The target is a ubiquitin-like domain-containing protein from a Gemmatimonadaceae bacterium.

Target sequence: MTSIPFVQSLRTTRDVIRVGDANGAALYVRVEVPDVWDVVRVAASPDASVQSVKSAALAELVPGAEERAWVIKLRGFEVLDESRSLTQAGAVNGTIFLLTHRRRRAVK

Starting minibinder: QHHYSMEEALDYHAIVKERIIQKGDRRLERRAEVIRGAIAFAYNLGLESQATINSLIDEVRELEAQL

Predicted starting complex, target first:
């Protein structure tokens, strides 16, 4: 009677997604995707592109997504050049990116 | 005093939550998660009246005031 079956079953939580080369120096960021009510945690090389983090989040949470249909934002501003590295875009440990579907922009 | 959109409510919440995470305040983080759920619920169900948005913004303001 030494097992702890309930604790062992808790391994269903989503693992941190790794992006870029795991050289030890990683930024730990979150990508929140309100459209699917979920978040992924990402451990990424600081040199990794914003695009790579966006792609990883979409692959996990919105399989089959057309990536151009999705907007990734940092602190209220769209990251227009997604080829920028995380540090160039201003990410730090604990940064939260918002990733939302481009809803129709016409407001009527 | 502003006419916010639901997208702006999401942005503001994320900004405040980032600050909470950096501060390491687990009680405020739990409150931030409850508010995130409420915003996501309204966002996904199209409950985007100005009264709803203002109420959600006020919740985020109360959260921010405790930083």
């Amino acid at each position: 009677m030494t097992s702890i079956p309930f604790v062992q079953s808790l391994r269903t939580t989503r693992d941190v997604i790794r992006v870029g080369d795991a050289n030890g120096a990683a930024l730990y960021v979150r990508v929140e995707v309100p459209d699917v009510w979920d978040v992924v945690r990402v451990a990424a090389s600081p040199d990794a592109s914003v695009q790579s983090v966006k792609s990883a989040a979409l692959a996990e949470l919105v399989p089959g997504a057309e990536e151009r249909a999705w907007v990734i934002k940092l602190r209220g501003f769209e990251v227009l050049d997604e080829s920028r590295s995380l540090t160039q875009a201003g990410a730090v440990n604990g940064t939260i990116f918002l990733l939302t579907h481009r809803r129709r922009r016409a407001v009527k | 005093q502003h006419h916010y959109s639901m997208e702006e409510a999401l942005d503001y919440h994320a900004i405040v939550k980032e600050r909470i995470i950096q501060k390491g305040d687990r009680r405020l983080e739990r409150r931030a998660e409850v508010i995130r759920g409420a915003i996501a619920f309204a966002y996904n169900l199209g409950l985007e009246s100005q009264a709803t948005i203002n109420s959600l913004i006020d919740e985020v303001r109360e959260l921010e005031a405790q930083l």

All structures and binding effects described here were computed, so however plausible, they are predictions and not measurements.

## Round 1: L10V+I15Q

The L10V+I15Q variant probably bound far less strongly than the starting design. In the binder's first helix, L10 had rested against the target's P34, while the shorter valine met the target's L98 instead. Glutamine kept I15's contact with the target's R75, but with a more polar side chain. Either substitution may have weakened the hydrophobic packing, and neither was kept.

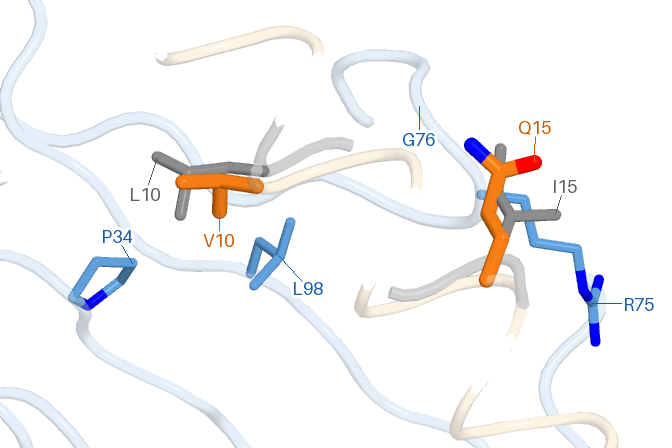
L10V+I15Q near the target's P34, R75 and L98, with old side chains in gray, new ones in orange and target residues in blue. These views use one predicted model apiece and draw its polar contacts as dashes; the description keeps to bonds found in a majority of the models.

## Round 2: S5T+E7D

After S5T+E7D, the binder showed a predicted gain in affinity over the starting design. Position 5, in a loop, made no lasting target contact with either side chain. In the first helix, E7 had only grazed the target's K73, whereas D7 formed a salt bridge with its R105. Elsewhere, the binder's Q22 gained a hydrogen bond to the backbone of target N93, and its E48 paired with target R103. These polar contacts may explain the gain, and the variant became the current lead.

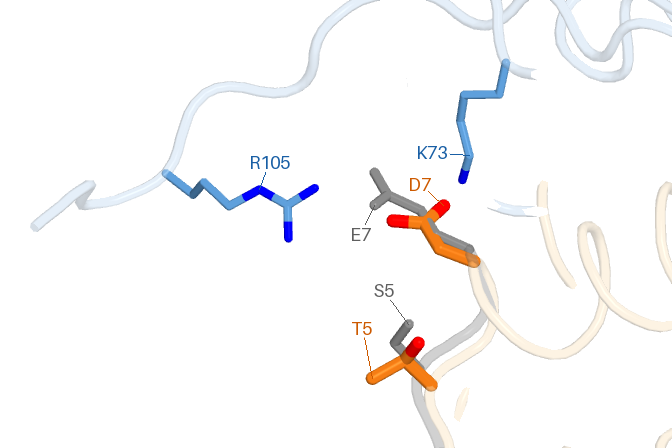
S5T+E7D, with the target's K73 and R105.

## Round 3: E33D+A40V

Given E33D+A40V, the variant was expected to surpass the current lead in binding the target. Both positions lie in the second helix. The binder's E33 had sat near the target's E32, and the shorter aspartate withdrew from that like-charge encounter. A40 had scarcely reached the target's W37, but valine nestled against both W37 and P34. Less repulsion and a better-filled hydrophobic patch could each have helped, and both substitutions were carried forward.

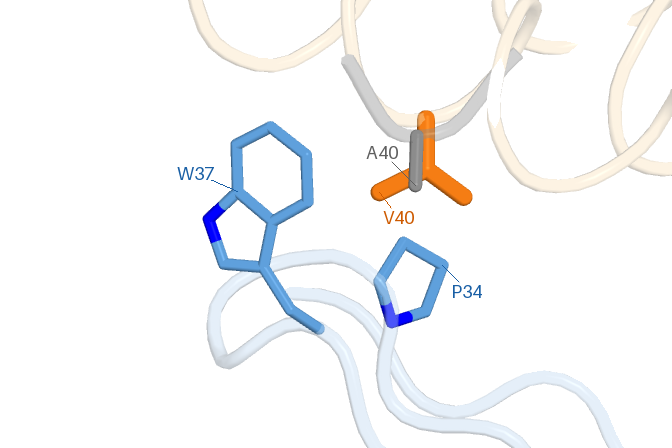
A40V beside the target's P34 and W37.

## Round 4: D7E+R26K

Predicted binding after D7E+R26K deteriorated. In the current lead's model, D7 only brushed the target's K73, while the restored glutamate formed a salt bridge with it and a hydrogen bond to target T100. Position 26, in the second helix, had no stable contact either way. The binder's Y43 lost a backbone hydrogen bond to target R104, but the contacts do not clearly explain the decline. The lead stayed unchanged.

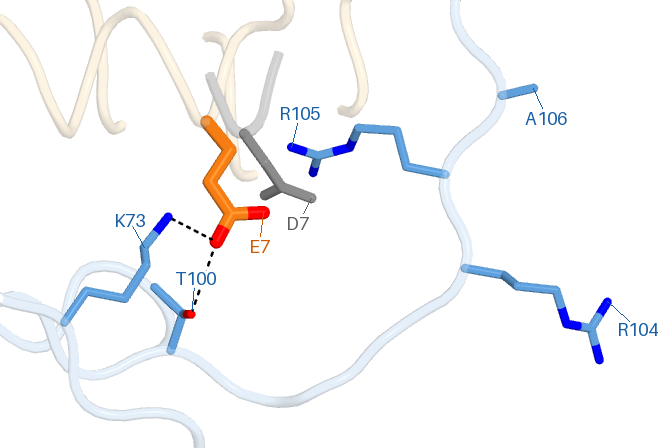
D7E with the target's K73, T100 and R105.

## Round 5: E18M+N44R

The short version for E18M+N44R: likely much worse binding. The variant could not be placed reliably on the target. In the first helix, E18 had formed a salt bridge with the target's R75 and a hydrogen bond with its T95. In the second, N44 had hydrogen-bonded to the backbone of target P34 and leaned on W37. Methionine cannot supply that charge and arginine is much longer than asparagine, so both sites may have suffered. The pair was dropped.

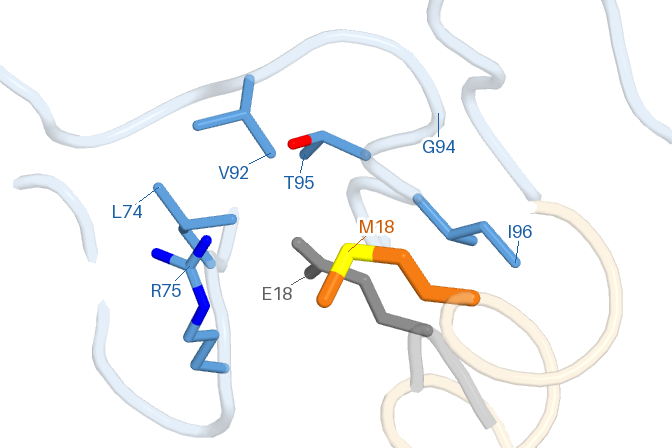
E18M near the target's R75, G94 and T95.

## Round 6: L10F+F41M

The L10F+F41M variant probably bound much less strongly than the current lead. Phenylalanine at position 10 kept the contact with the target's P34 and also reached its L98. In the second helix, methionine still touched target W37, as F41 had. However, the binder's V40 lost contact with P34, suggesting that the bulkier F10 may have disturbed the neighboring fit. Neither substitution was kept.

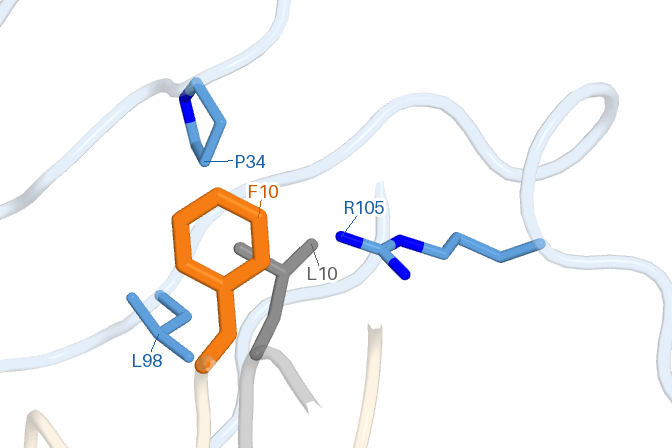
L10F with the target's P34 and L98.

## Round 7: D11Y+E29Y

After D11Y+E29Y, the binder showed a large predicted loss in affinity relative to the current lead. No dependable binding arrangement emerged. D11, in the first helix, had paired with the target's K73 and lain against its G76, while E29, in the second, had paired with target R30. Swapping both acids for large, neutral rings plausibly removed attraction and added crowding. The lead kept its acids.

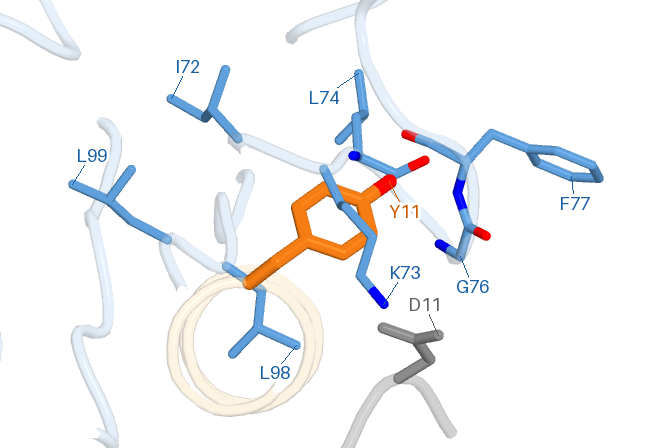
D11Y near the target's K73 and G76, with the variant superimposed on the earlier design's pose.

## Round 8: E18I+I21F

Given E18I+I21F, the variant was expected to fall far short of the current lead in binding. Its position on the target was uncertain. Isoleucine could not reproduce E18's polar contacts with target R75 and T95, and phenylalanine added bulk one helical turn away, where I21 had met target R30 and I96. This surface may not accommodate such a greasy pair, and the variant was set aside.

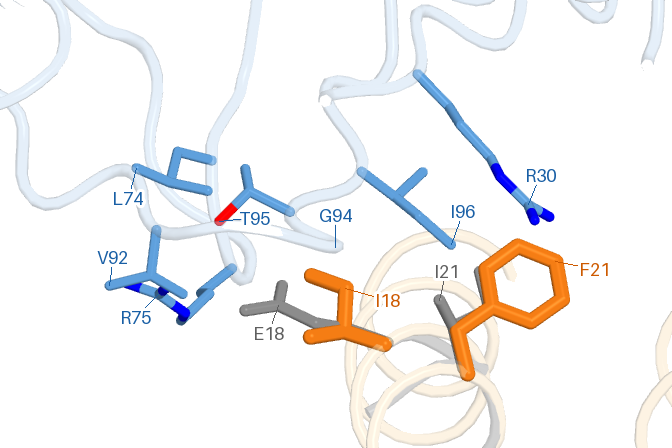
E18I+I21F overlaid on the earlier design's pose, with the target's R30, R75, T95 and I96.

## Round 9: L10F+I21F

Modelled binding after L10F+I21F deteriorated sharply. F10 again touched the target's P34 and L98, and the binder's V40 again lost P34. F21 left the target's R30 and I96 for the loop residues N93 and G94. Salt bridges from binder K17 to target E32 and from binder E29 to target R30 also disappeared. The larger rings seem to have shifted the interface, and neither was kept.

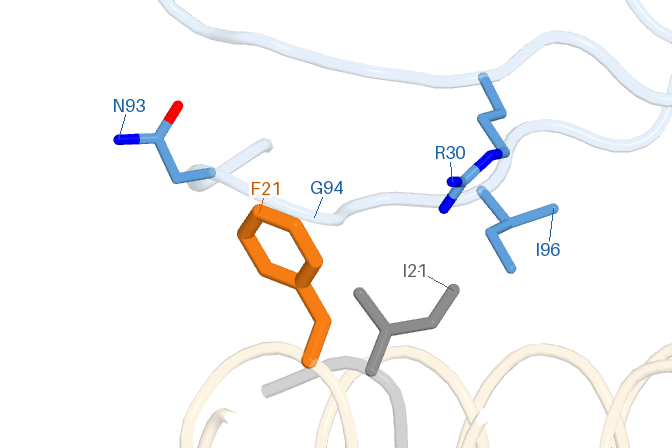
I21F among the target's R30, N93, G94 and I96.

## Round 10: K17E+E48D

The short version for K17E+E48D: likely no change in binding. In the first helix, K17 had paired with the target's E32 while sitting close to its positively charged R30. Glutamate reversed the arrangement, pairing with R30 but approaching E32, and kept the contact with target I96. Either charge thus met both a partner and a repelling neighbor, which may explain the tie. Loop position 48 only skimmed the target with either acid. The lead stood.

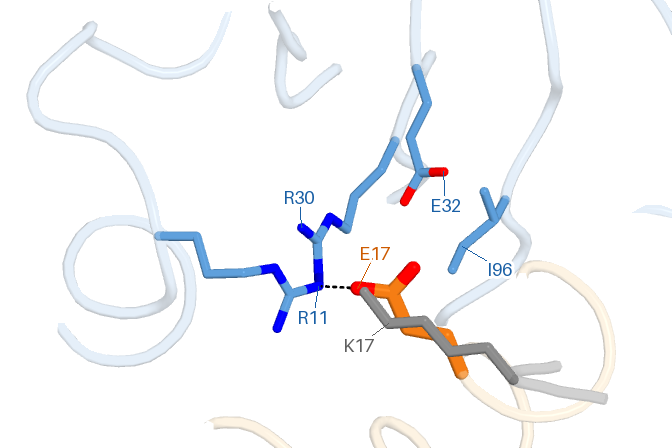
K17E with the target's R30, E32 and I96.

## Round 11: I15M+N44Y

The I15M+N44Y variant probably bound far less strongly than the current lead. Methionine preserved I15's contact with the target's R75. Tyrosine lay against target D35, giving up N44's hydrogen bond to the P34 backbone and its contact with W37. Losing the compact amide is the more visible explanation, although methionine may have contributed. Both were discarded.

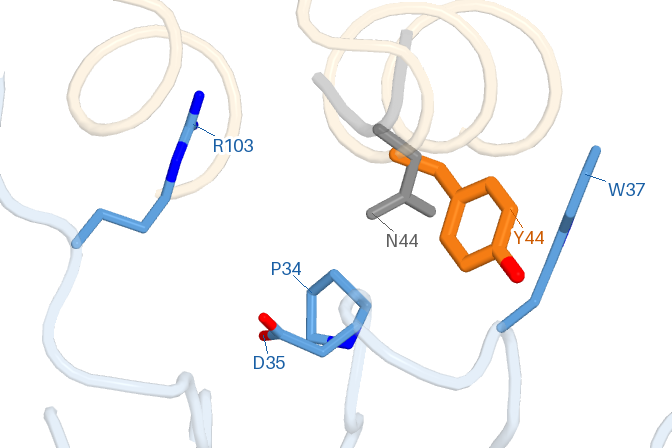
N44Y near the target's P34, D35 and W37.

## Round 12: E18A+R36Q

After E18A+R36Q, the binder showed predicted parity in affinity with the current lead. Alanine gave up E18's bonds to the target's R75 and T95 and touched its I96 instead. In the second helix, R36 had rested against target E32, and glutamine hydrogen-bonded to it. That bond may have offset the losses, or a small residue may simply fit at 18 where larger hydrophobic ones do not. The lead was unchanged, but E18's salt bridge appeared dispensable in this pairing.

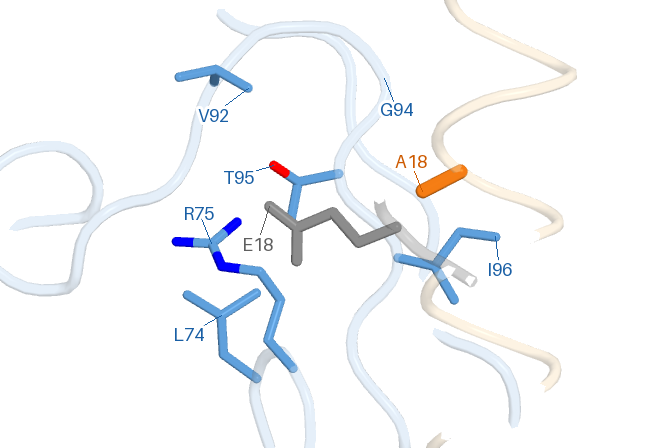
E18A with the target's R75, T95 and I96.

## Round 13: K17M+R26K

Given K17M+R26K, the variant was expected to surpass the current lead in binding. Methionine kept the contact with the target's I96, losing the salt bridge to its E32 but also the repulsion from its R30. A neutral, flexible side chain plausibly suits a hydrophobic spot flanked by opposite charges. K26 made no persistent contact and had also appeared in round 4's weaker prediction, so M17 is the likelier contributor. Both entered the new lead.

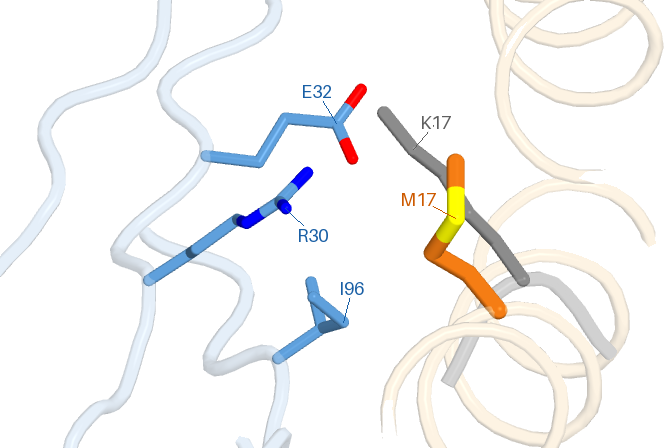
K17M with the target's R30, E32 and I96.

## Round 14: D11F+E18L

Predicted binding after D11F+E18L deteriorated severely. The model found no convincing placement for the binder. These substitutions removed the first helix's salt bridges to the target's K73 and R75, along with the hydrogen bond to its T95. As in earlier rounds, large hydrophobic residues seemed poorly suited to these positions, though their separate effects are unknown. The lead kept D11 and E18.

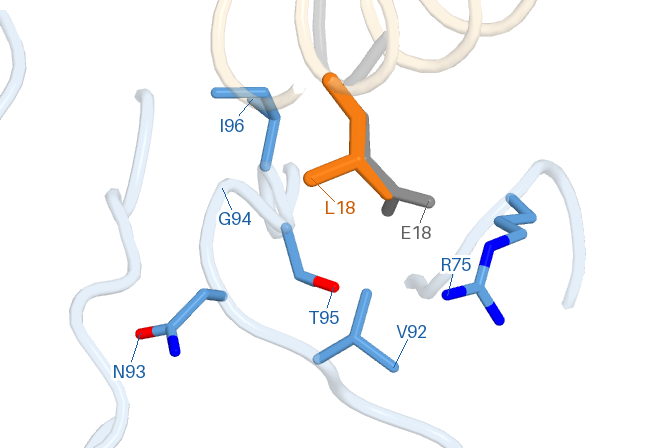
E18L near the target's R75, G94 and T95, with the variant placed on the earlier design's pose.

## Round 15: T5S+M17E

The short version for T5S+M17E: likely worse binding. Glutamate still touched the target's I96, but put a negative charge near its E32, this time without pairing with R30. The binder's E18 also lost its hydrogen bond to target T95. Position 5 remained without a lasting contact. The result fits a preference for a neutral residue at 17, though the serine may also have mattered. Neither was adopted.

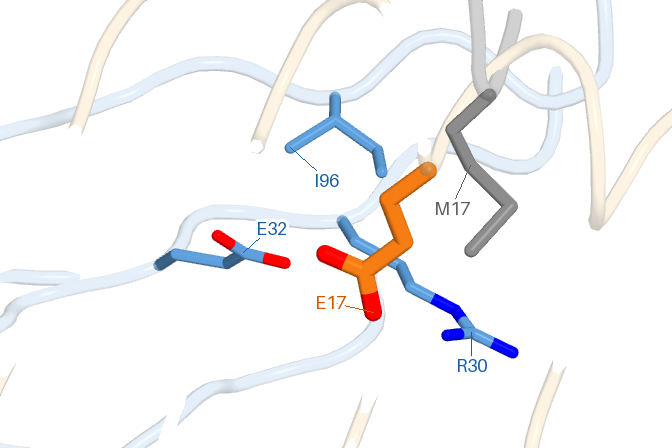
M17E beside the target's R30, E32 and I96.

## Round 16: M17L+E18L

The M17L+E18L variant probably bound much less strongly than the current lead. It had no well-defined position on the target. Leucine preserved the hydrophobic character of M17, which had lain against target I96, but could not replace E18's bonds to target R75 and T95. Because E18L had already accompanied a large predicted loss, this round says little about leucine at 17. The lead remained in place.

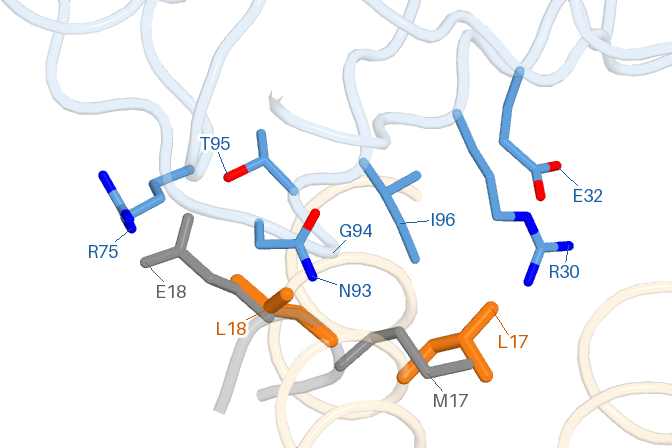
M17L+E18L with the target's R30, E32, R75, T95 and I96.

## Round 17: G37D+V40R

After G37D+V40R, the binder showed a steep predicted loss in affinity relative to the current lead. The binder's G37, in the second helix, had made no regular contact, while aspartate touched the target's R11. R40 formed a salt bridge with target E32 and a hydrogen bond to the backbone of target W37, but gave up valine's packing against P34 and W37. The new polar contacts apparently could not make up for that hydrophobic fit, and the pair was dropped.

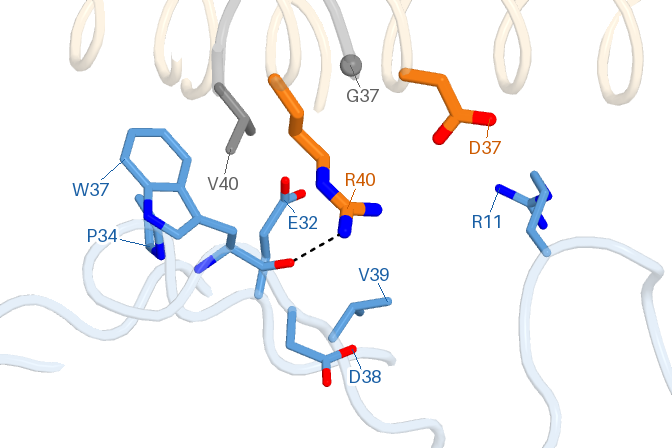
G37D+V40R with the target's R11, E32, P34 and W37.

## Round 18: T5S+V40A

Given T5S+V40A, the variant was expected to fall short of the current lead in binding. Alanine only grazed the target's P34 and lost its W37, while position 5 again had no stable contact. Together with rounds 3 and 17, this suggests that valine fills the patch usefully, although T5S accompanied a predicted loss in round 15 too. The lead was retained.

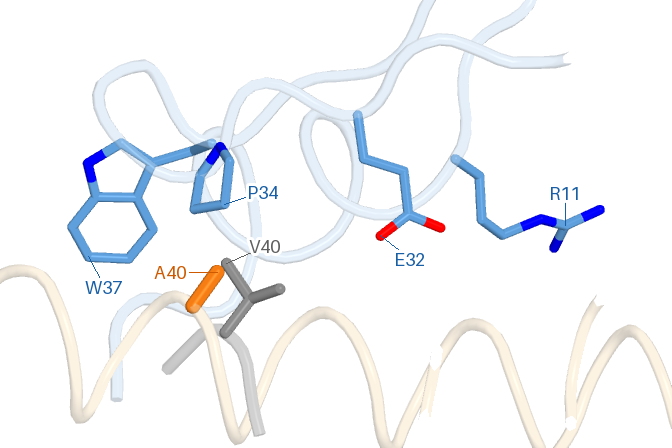
V40A near the target's P34 and W37.

## What this target wants

The best design was the lead from round 13, carrying S5T+E7D+K17M+R26K+E33D+A40V. It was predicted to bind far better than the starting design, with a confidently modelled interface.

Final sequence: QHHYTMDEALDYHAIVMERIIQKGDKRLERRADVIRGAIVFAYNLGLESQATINSLIDEVRELEAQL

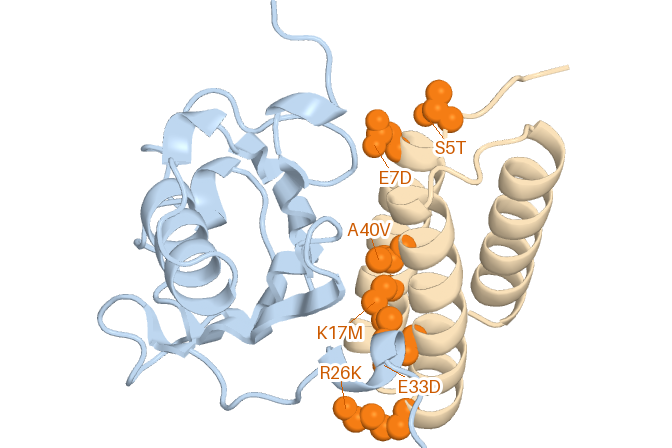
The final complex, with the target in pale blue, the binder in pale orange and side chains that differ from the start as orange spheres.

Since substitutions came in pairs, individual preferences remain inferences. On the binder's first helix, the predictions favor moderately sized hydrophobic residues: L10 against target P34, A14 and M17 against target I96, I15 along target R75, and I21 near target R30 and G94. They also favor keeping the acids D11 and E18 opposite target K73 and R75, although alanine at 18 was tolerated alongside R36Q.

On the second helix, the predictions favor V40, F41 and Y43 around the target's P34 and W37, with the compact N44 hydrogen-bonding to the P34 backbone. E29 supplies a partner for target R30, while the shorter D33 avoids target E32.

They disfavor aromatic rings at binder positions 10, 11 and 21, large hydrophobic residues at 18, bulky replacements for N44, and arginine or alanine at 40. A neutral residue at 17 looks preferable to either charge, and extra salt bridges appear to be a poor trade for a close hydrophobic fit.